Biochemist: A glycine stands out at this site, leaving a bare patch on a helix where a partner can come close to the backbone. The target is FliS, the flagellar secretion chaperone from Gammaproteobacteria.

Its sequence is: MAVAPTNAALVMEENVNELTAHQVISLLLNGALERVSQAKACIRDGNEQDKVLLVQKILGIINGLRESLNMEAGGEIAVNLDSLYSYMTERLQTCQEKEEMLALTEVGKLIENVRQGWDGISVANAE

The starting minibinder, 81 residues long, is: MSPEEEAQIIYNFMVSKLKKIEKEKASPKTKRQFIIELKHMKLLIDIPQDKTPGNKELQKKLKKLDKEVSEEIEKLKKELQ

Folding the sequences together gives this model.
């Protein structure tokens, strides 16, 4: 299992004169993963107020990424990603309180899969 | 690198990107692309905000940047009408 690069590593690998659109999305995906981890910690600590805020921020990132999919004729890949983002949103919004840890774990795994696919595209397209 | 240094680096790049967008004479296609990038930037602003809660100066700068990004989005939308 690969450890996600830090935000500083992402910026420095770019040779840092300007963020690319691809790197902004990588930073957002990493930010969502960090928020998932923090929200799970809040559940363990009984910190309901911060957990609610963190879930709202995760959903904000997912919605923003979902909105940008409609800017391209992305075909089946865009439709599949849209369905995945929709599932993540519904999973977090509709889970019962006892299932919040499982829902966050599942959504976190799905976001990690998206991030790995996104980073793989960057390697292929940078040439 | 500390969370403070990372946040400052991200902030500086966002400001530089906004200034380039603000001064560019762009085609309608490029303006639509800029709006997408600015919307992503608004989401990105939360990350350094969350990592530096005790840095009141940077928090103020990030809030100002958020407002400026929103204003540029609206300016570009109006130009496309």
């Amino acid at each position: 299992m690969a450890v996600a690069p830090t935000n500083a590593a992402l910026v420095m690998e770019e040779n840092v004169n300007e963020l690319t659109a691809h790197q902004v999305i990588s930073l957002l995906l990493n930010g969502a993963l960090e928020r998932v981890s923090q929200a799970k910690a809040c559940i363990r600590d009984g910190n309901e107020q911060d957990k609610v805020l963190l879930v709202q921020k995760i959903l904000g990132i997912i919605n923003g990424l979902r909105e940008s999919l409609n800017m391209e004729a992305g075909g089946e890949i865009a439709v599949n990603l849209d369905s995945l983002y929709s599932y993540m949103t519904e999973r977090l919004q509709t889970c019962q309180e006892k299932e919040e840890m499982l829902a966050l774990t599942e959504v976190g795994k799905l976001i990690e899969n998206v991030r790995q696919g996104w980073d793989g595209i960057s390697v292929a397209n940078a040439e | 690198m500390s969370p403070e240094e990372e946040a400052q680096i991200i902030y500086n790049f966002m400001v530089s990107k906004l200034k380039k967008i603000e001064k560019e004479k762009a085609s309608p296609k490029t303006k639509r692309q800029f709006i997408i990038e600015l919307k992503h930037m608004k989401l990105l602003i939360d990350i350094p905000q969350d990592k530096t809660p005790g840095n009141k100066e940077l928090q103020k700068k990030l809030k100002k940047l958020d407002k400026e990004v929103s204003e540029e989005i609206e300016k570009l939308k109006k130009e496309l009408q």

How do they fit together?

Structural biologist: All the structures and binding effects here are computed, and none is measured. The binder's first helix meets the target's N-terminal stretch. Its second helix lays His40, Leu43, Leu44 and Ile47 across a target surface that includes Leu28 and that glycine, Gly64, with salt bridges around the edge.

Biochemist: Call the best design so far the reference, beginning with this one. What does K39A+L43A do?

Structural biologist: It is predicted to bind far worse. In the reference, binder Lys39 pairs with target Glu67, and Leu43 rests against target Leu28 and Gly64. With the alanines, no reliable arrangement emerges. Losing both a charge and a hydrophobic side chain is a plausible cause, but their shares can't be separated.

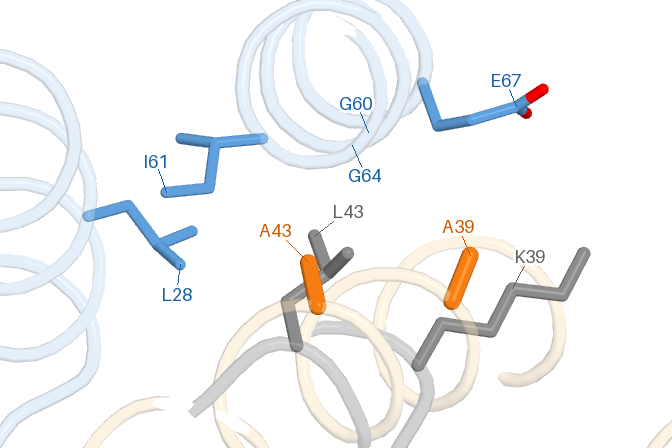
K39A+L43A near target Leu28, Gly64 and Glu67, with old side chains gray, new ones orange and target residues blue. Here and below, any dashes link polar atoms that lie close in one sampled model; a bond that most other predictions lack is treated as absent in the text.

Biochemist: And K20A, in the first helix?

Structural biologist: That design is inferior by the score. Binder Lys20 forms a salt bridge with Glu18 in a target loop, which alanine cannot do. The binder's placement becomes uncertain, suggesting that this pair helps hold the helix against the loop.

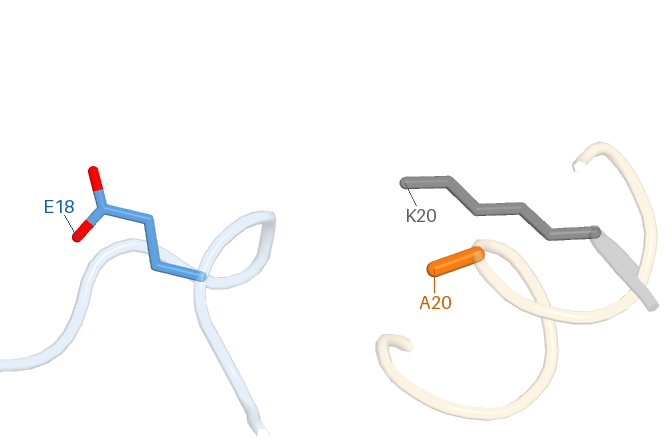
K20A beside target Glu18.

Biochemist: What about H40Q?

Structural biologist: It is predicted to destabilize the complex greatly. Binder His40 lies against target Ile25 and Leu28 and hydrogen-bonds to Ser68. The variant has no dependable fit. Glutamine can also hydrogen-bond, so the flat ring may be what is missed.

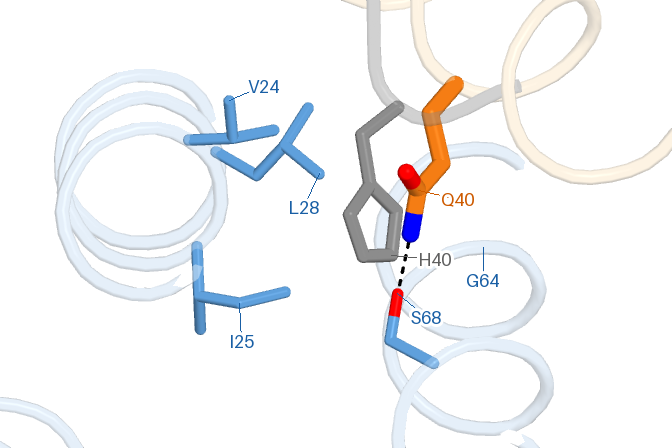
H40Q among target Ile25, Leu28, Gly64 and Ser68.

Biochemist: How does E6Q+D50E fare?

Structural biologist: It is far inferior by the score. Binder Glu6 hydrogen-bonds to target Asn7 and touches Ala8, while Asp50, on the second helix, pairs with target Arg35 and Lys57. One mutation removes a charge and the other lengthens an acid. The resulting complex is too uncertain to show which matters.

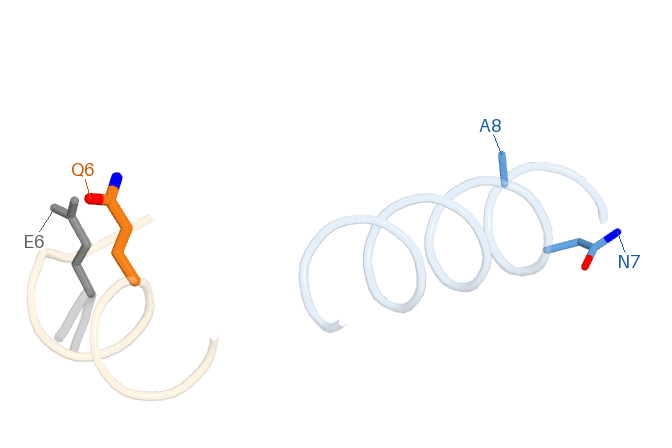
E6Q beside target Asn7 and Ala8.

Biochemist: What happens with K17R+D46Y?

Structural biologist: The pair is predicted to bind much worse. Binder Lys17 only grazes target Glu18, as Asp46 does target Arg35, and the variant finds no settled position. Such light contacts don't explain so large a loss.

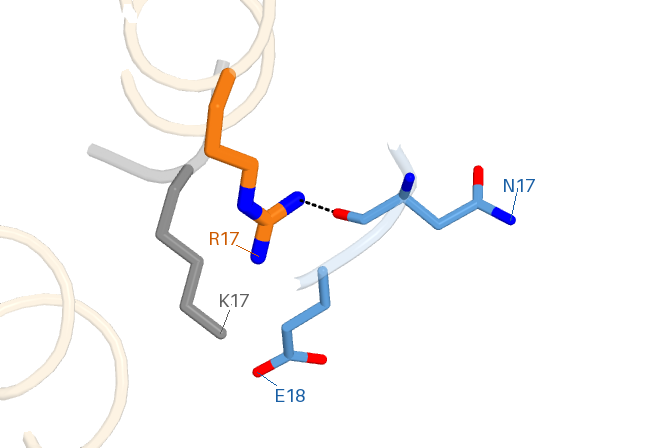
K17R near target Asn17 and Glu18.

Biochemist: And S2P+F13W?

Structural biologist: This design is predicted to bind better and becomes the reference. Binder position 2, in the opening loop, has no lasting target contact as either residue. Phe13, on the first helix, touches target Val11, Val16 and Leu19, whereas Trp13 lies against Glu18, Leu19 and Val24. The larger ring may span the target's loop and helix better, though neither mutation is tested alone.

Elsewhere, binder His40 moves its hydrogen bond from target Ser68 to the Gly64 backbone, and binder Asp46 gains a salt bridge with target Lys57. Binder Met1 and Glu6 let go of target Ala8.

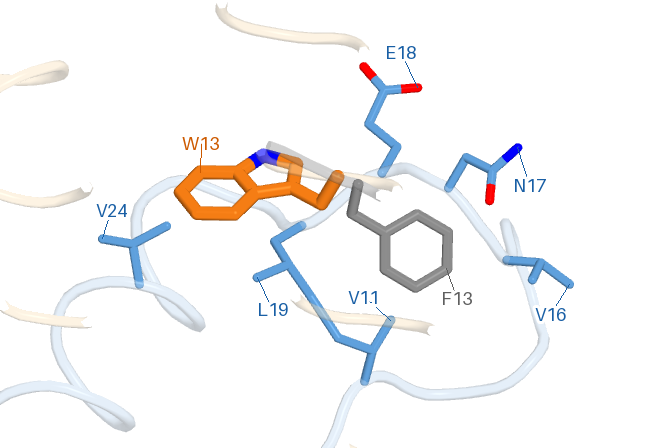
F13W with target Val11, Val16, Glu18, Leu19 and Val24.

Biochemist: From that reference, what does E5Q+E6G do?

Structural biologist: It is predicted to destabilize the complex severely. Binder Glu5 has no regular partner on the target, and Glu6 now leans on target Leu10. The variant cannot be placed reliably. Glycine removes that side chain and may loosen the first helix, but two charges also vanish together.

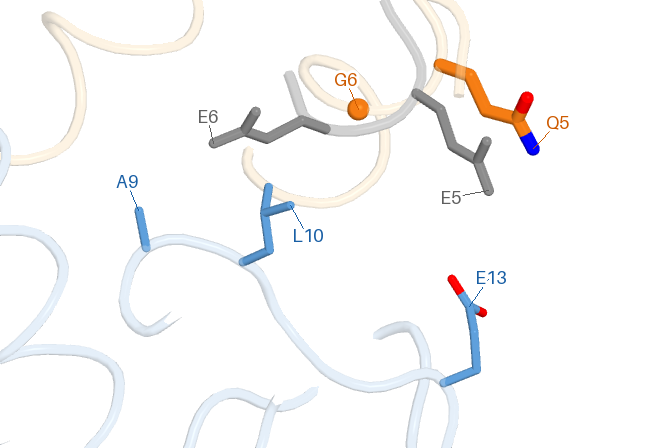
E5Q+E6G laid onto the earlier design's pose, near target Ala9, Leu10 and Glu13.

Biochemist: How about L44P+D46E?

Structural biologist: By the score it is far inferior. Binder Leu44 covers target Leu27 and Leu28, and Asp46 pairs with target Arg35 and Lys57. No convincing complex appears afterward. Proline lacks the backbone NH that a helix uses for hydrogen bonding, so it is the natural suspect, although the longer acid could contribute.

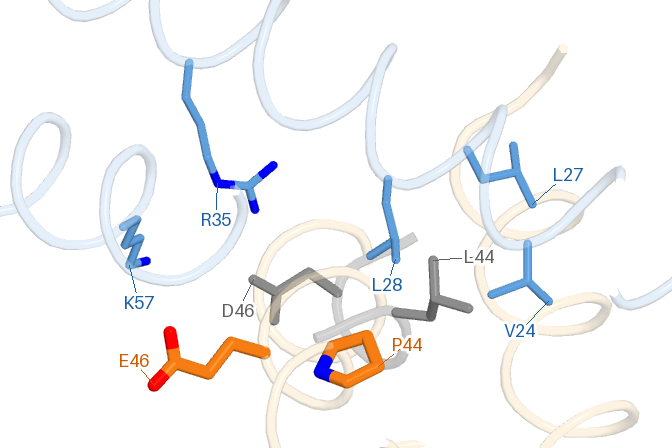
L44P+D46E with target Leu27, Leu28, Arg35 and Lys57.

Biochemist: And E6L+I47M?

Structural biologist: That one is predicted to bind far worse. Binder Leu6 loses the contact with target Leu10 and finds no steady replacement. Met47 keeps isoleucine's contact with target Leu27 and adds Gly31, while binder Lys51 gains a salt bridge with target Glu34. Added contacts need not mean a better design, and neither mutation can be singled out.

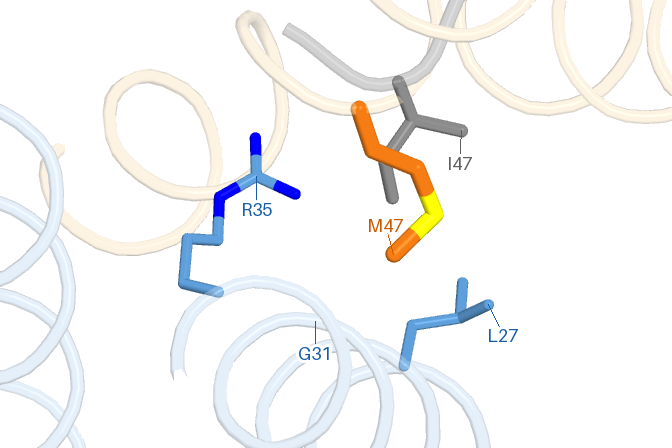
I47M near target Leu27, Gly31 and Arg35.

Biochemist: What does E6K do by itself?

Structural biologist: It is predicted to destabilize the complex. Binder Lys6 leaves target Leu10 and merely brushes Leu27, while the bridge from binder Lys51 to target Glu34 appears again. The lost packing may matter, and glutamate also generally suits the start of a helix better than lysine.

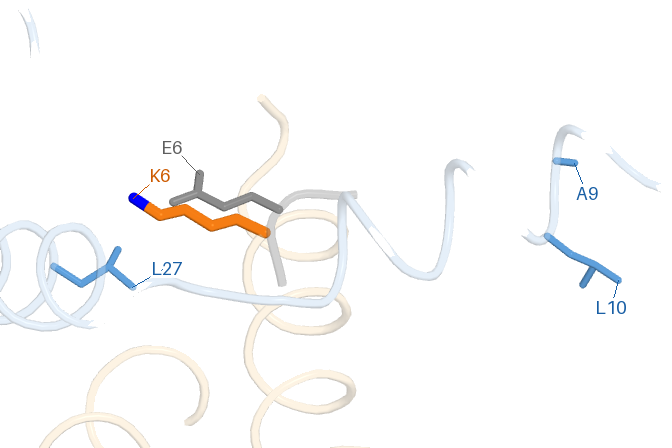
E6K with target Ala9, Leu10 and Leu27.

Biochemist: What about E6W+L44M?

Structural biologist: The design is much inferior by the score. A bulky ring replaces the glutamate beside target Leu10, and a more flexible chain replaces the leucine on target Leu27 and Leu28. With no trustworthy placement, the new contacts are unknown, and either mutation could be responsible.

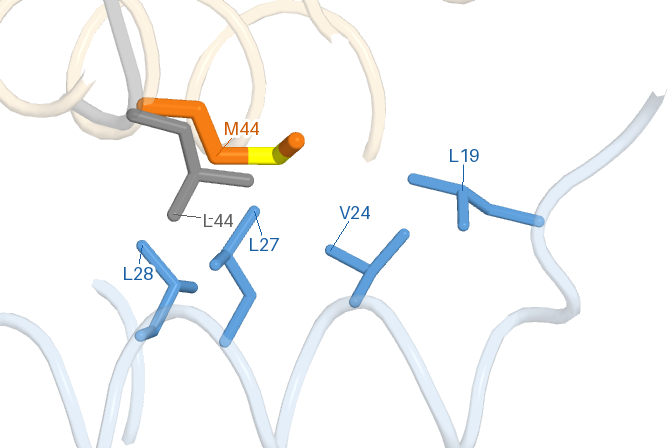
L44M among target Leu19, Val24, Leu27 and Leu28.

Biochemist: How does H40E come out?

Structural biologist: It is predicted to bind much worse. The reference's His40 sits against target Val24 and Leu28 and hydrogen-bonds to the Gly64 backbone. Glu40 trades all that for a hydrogen bond to target Ser68. Binder Ile36 also loses Ser68, while Ile10 picks up target Leu27. As with glutamine, a flexible polar chain seems a poor substitute for the ring, and a charge beside hydrophobic residues may add a cost.

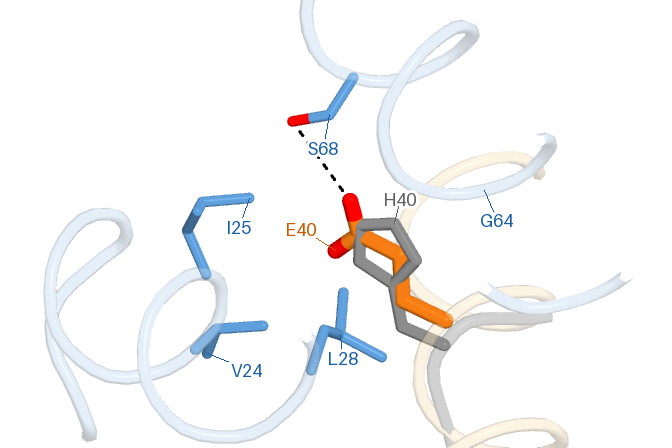
H40E with target Val24, Leu28, Gly64 and Ser68.

Biochemist: And D50Y?

Structural biologist: The mutation is predicted to destabilize the complex strongly. Binder Asp50 has a salt bridge with target Arg35, whereas Tyr50 only skims target Glu34 and Gln38. Binder Glu5 gains a contact with target Met12. A large neutral ring probably suits this charged edge poorly.

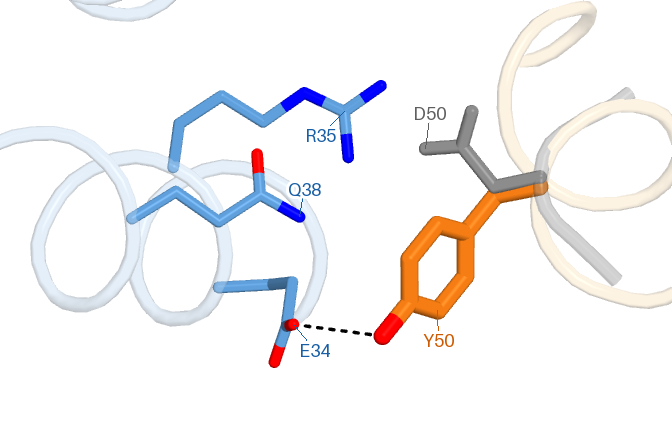
D50Y near target Glu34, Arg35 and Gln38.

Biochemist: What happens with L44W?

Structural biologist: It is predicted to bind worse. Binder Leu44 lies on target Leu27 and Leu28, but Trp44 meets Gly60, Ile61 and Gly64 on another target helix and hydrogen-bonds to the Gly60 backbone. The whole binder sits differently, perhaps because the ring doesn't fit the leucine's space.

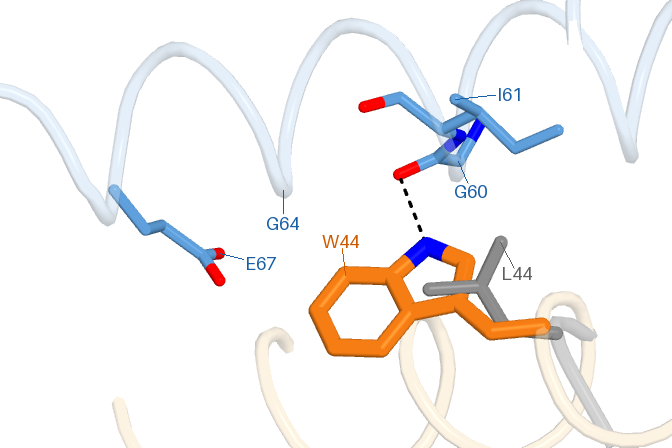
L44W with the old binder laid onto the new pose, beside target Gly60, Ile61, Gly64 and Glu67.

Biochemist: How about E6I?

Structural biologist: By the score, that is far inferior. The glutamate touching target Leu10 gives way to a branched hydrophobic residue, and the binder has no clear position. Reversing the charge with lysine costs less, so charge alone seems an unlikely explanation. The contacts leave the reason open.

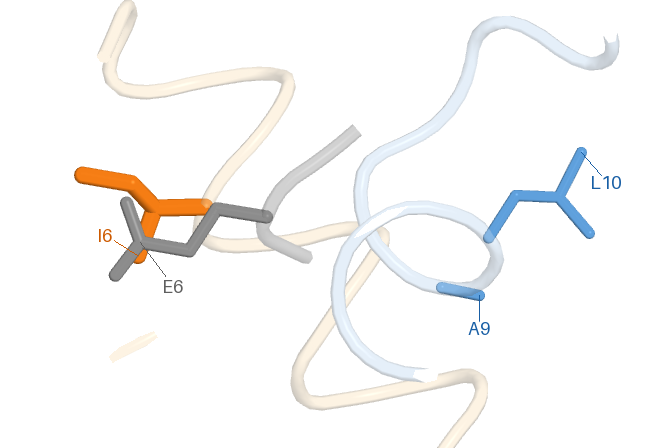
E6I beside target Ala9 and Leu10.

Biochemist: And E5N+W13Y?

Structural biologist: Together they are predicted to bind far worse. Binder Glu5 has no persistent target contact, while Trp13 covers target Glu18, Leu19 and Val24. The variant's arrangement is unresolved. A smaller ring with a hydroxyl may cover that patch less well, but asparagine could also weaken the helix.

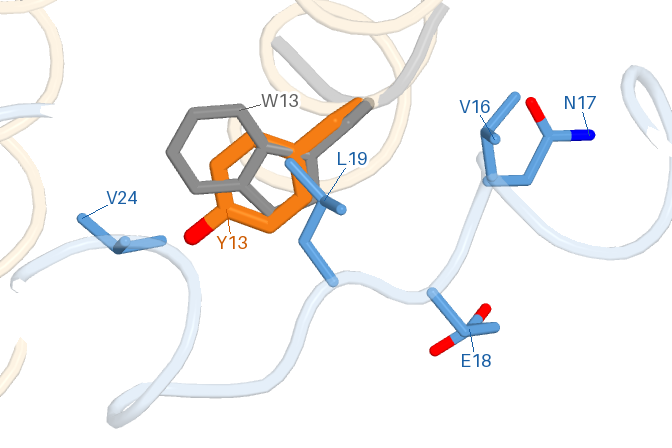
W13Y with target Glu18, Leu19 and Val24.

Biochemist: What does I9F do?

Structural biologist: It is superior by the score and is carried into the reference. Binder Ile9 touches target Val11, whereas Phe9 reaches Leu19. It sits one helical turn from Trp13, so the two rings plausibly cover that loop leucine together. Binder Asp46 also gains packing against target Arg35.

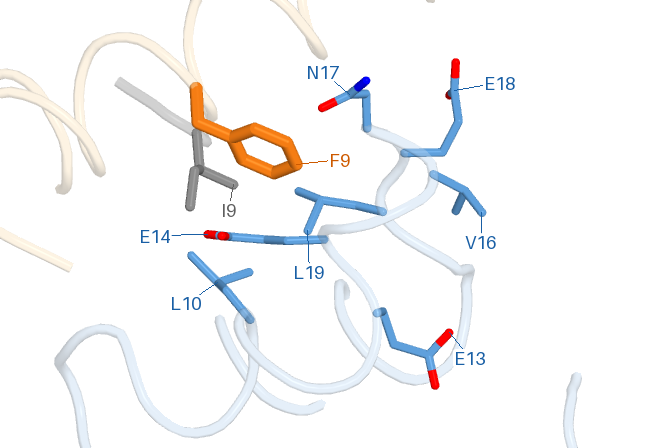
I9F near target Val16, Asn17, Glu18 and Leu19.

Biochemist: What about P48V?

Structural biologist: It is predicted to stabilize the complex greatly, making this design the reference. Neither proline nor valine at binder position 48 keeps contact with the target, so the effect looks indirect. Valine restores a backbone NH and may let the second helix present its side chains better.

Binder Asp46 exchanges its packing on target Arg35 for a backbone hydrogen bond to that residue, and settles against target Lys57. Target Leu27 gains a contact with binder Ile10 and loses one with Ile47.

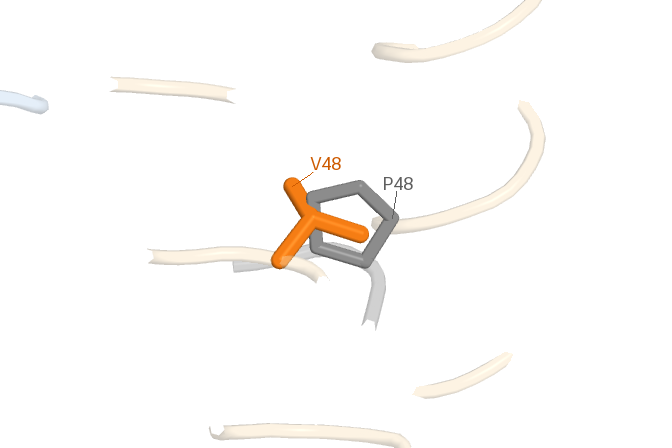
P48V, with no target residue close enough to be drawn.

Biochemist: And L43S?

Structural biologist: It is predicted to bind about as well, so the reference keeps its leucine. Binder Leu43 rests on target Leu28, Gly60 and Ile61, while Ser43 scarcely reaches Leu28 and Ile61. Binder Phe9 adds a contact with target Glu18, and Asp50 swaps its bridges to target Arg35 and Lys57 for a hydrogen bond to Gln38. The contacts don't explain why these losses are tolerated.

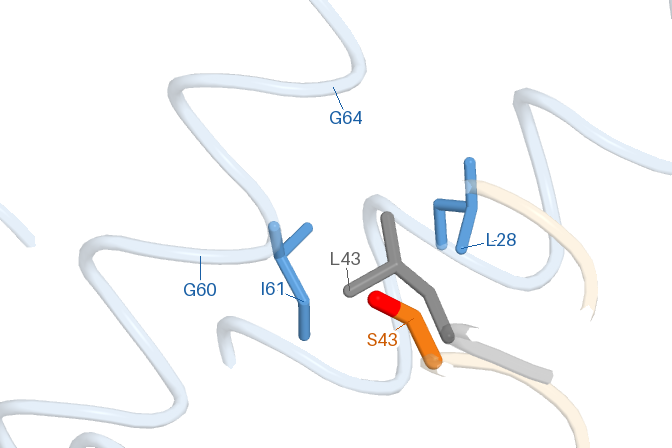
L43S among target Leu28, Gly60, Ile61 and Gly64.

Biochemist: Which design is best overall?

Structural biologist: The one carrying S2P+I9F+F13W+P48V. It is predicted to bind far better than the start, with a confidently modelled interface.

Its sequence is: MPPEEEAQFIYNWMVSKLKKIEKEKASPKTKRQFIIELKHMKLLIDIVQDKTPGNKELQKKLKKLDKEVSEEIEKLKKELQ

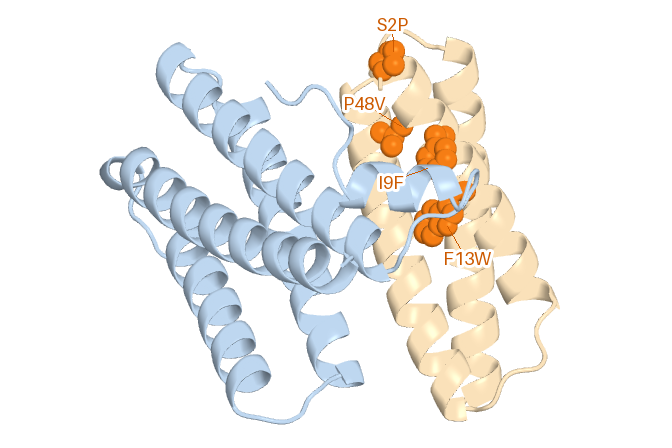
The whole final complex, with the target pale blue, the binder pale orange and the side chains of S2P+I9F+F13W+P48V as orange spheres.

Biochemist: So what does this target want from a binder?

Structural biologist: On the binder's first helix, the predictions favor the aromatic Phe9 and Trp13 around target Leu19, with Lys20 paired to target Glu18. On the second, they favor His40 against target Val24, Leu28 and the Gly64 backbone, and a leucine at 44 over target Leu27 and Leu28. Binder Ile47 and Leu43 extend that hydrophobic face, although 43 tolerates serine.

Around the edge, the favored design sets Asp46 and Asp50 against target Arg35 and Lys57, Lys39 against target Glu67, and Lys51 against target Glu34, though not every bridge appears essential.

In the binder, the predictions also favor keeping Glu6 and choosing valine over proline at 48, even though that position doesn't hold the target directly. They argue against alanine at 20, glutamine or glutamate at 40, and bulky aromatic rings at 44 or 50.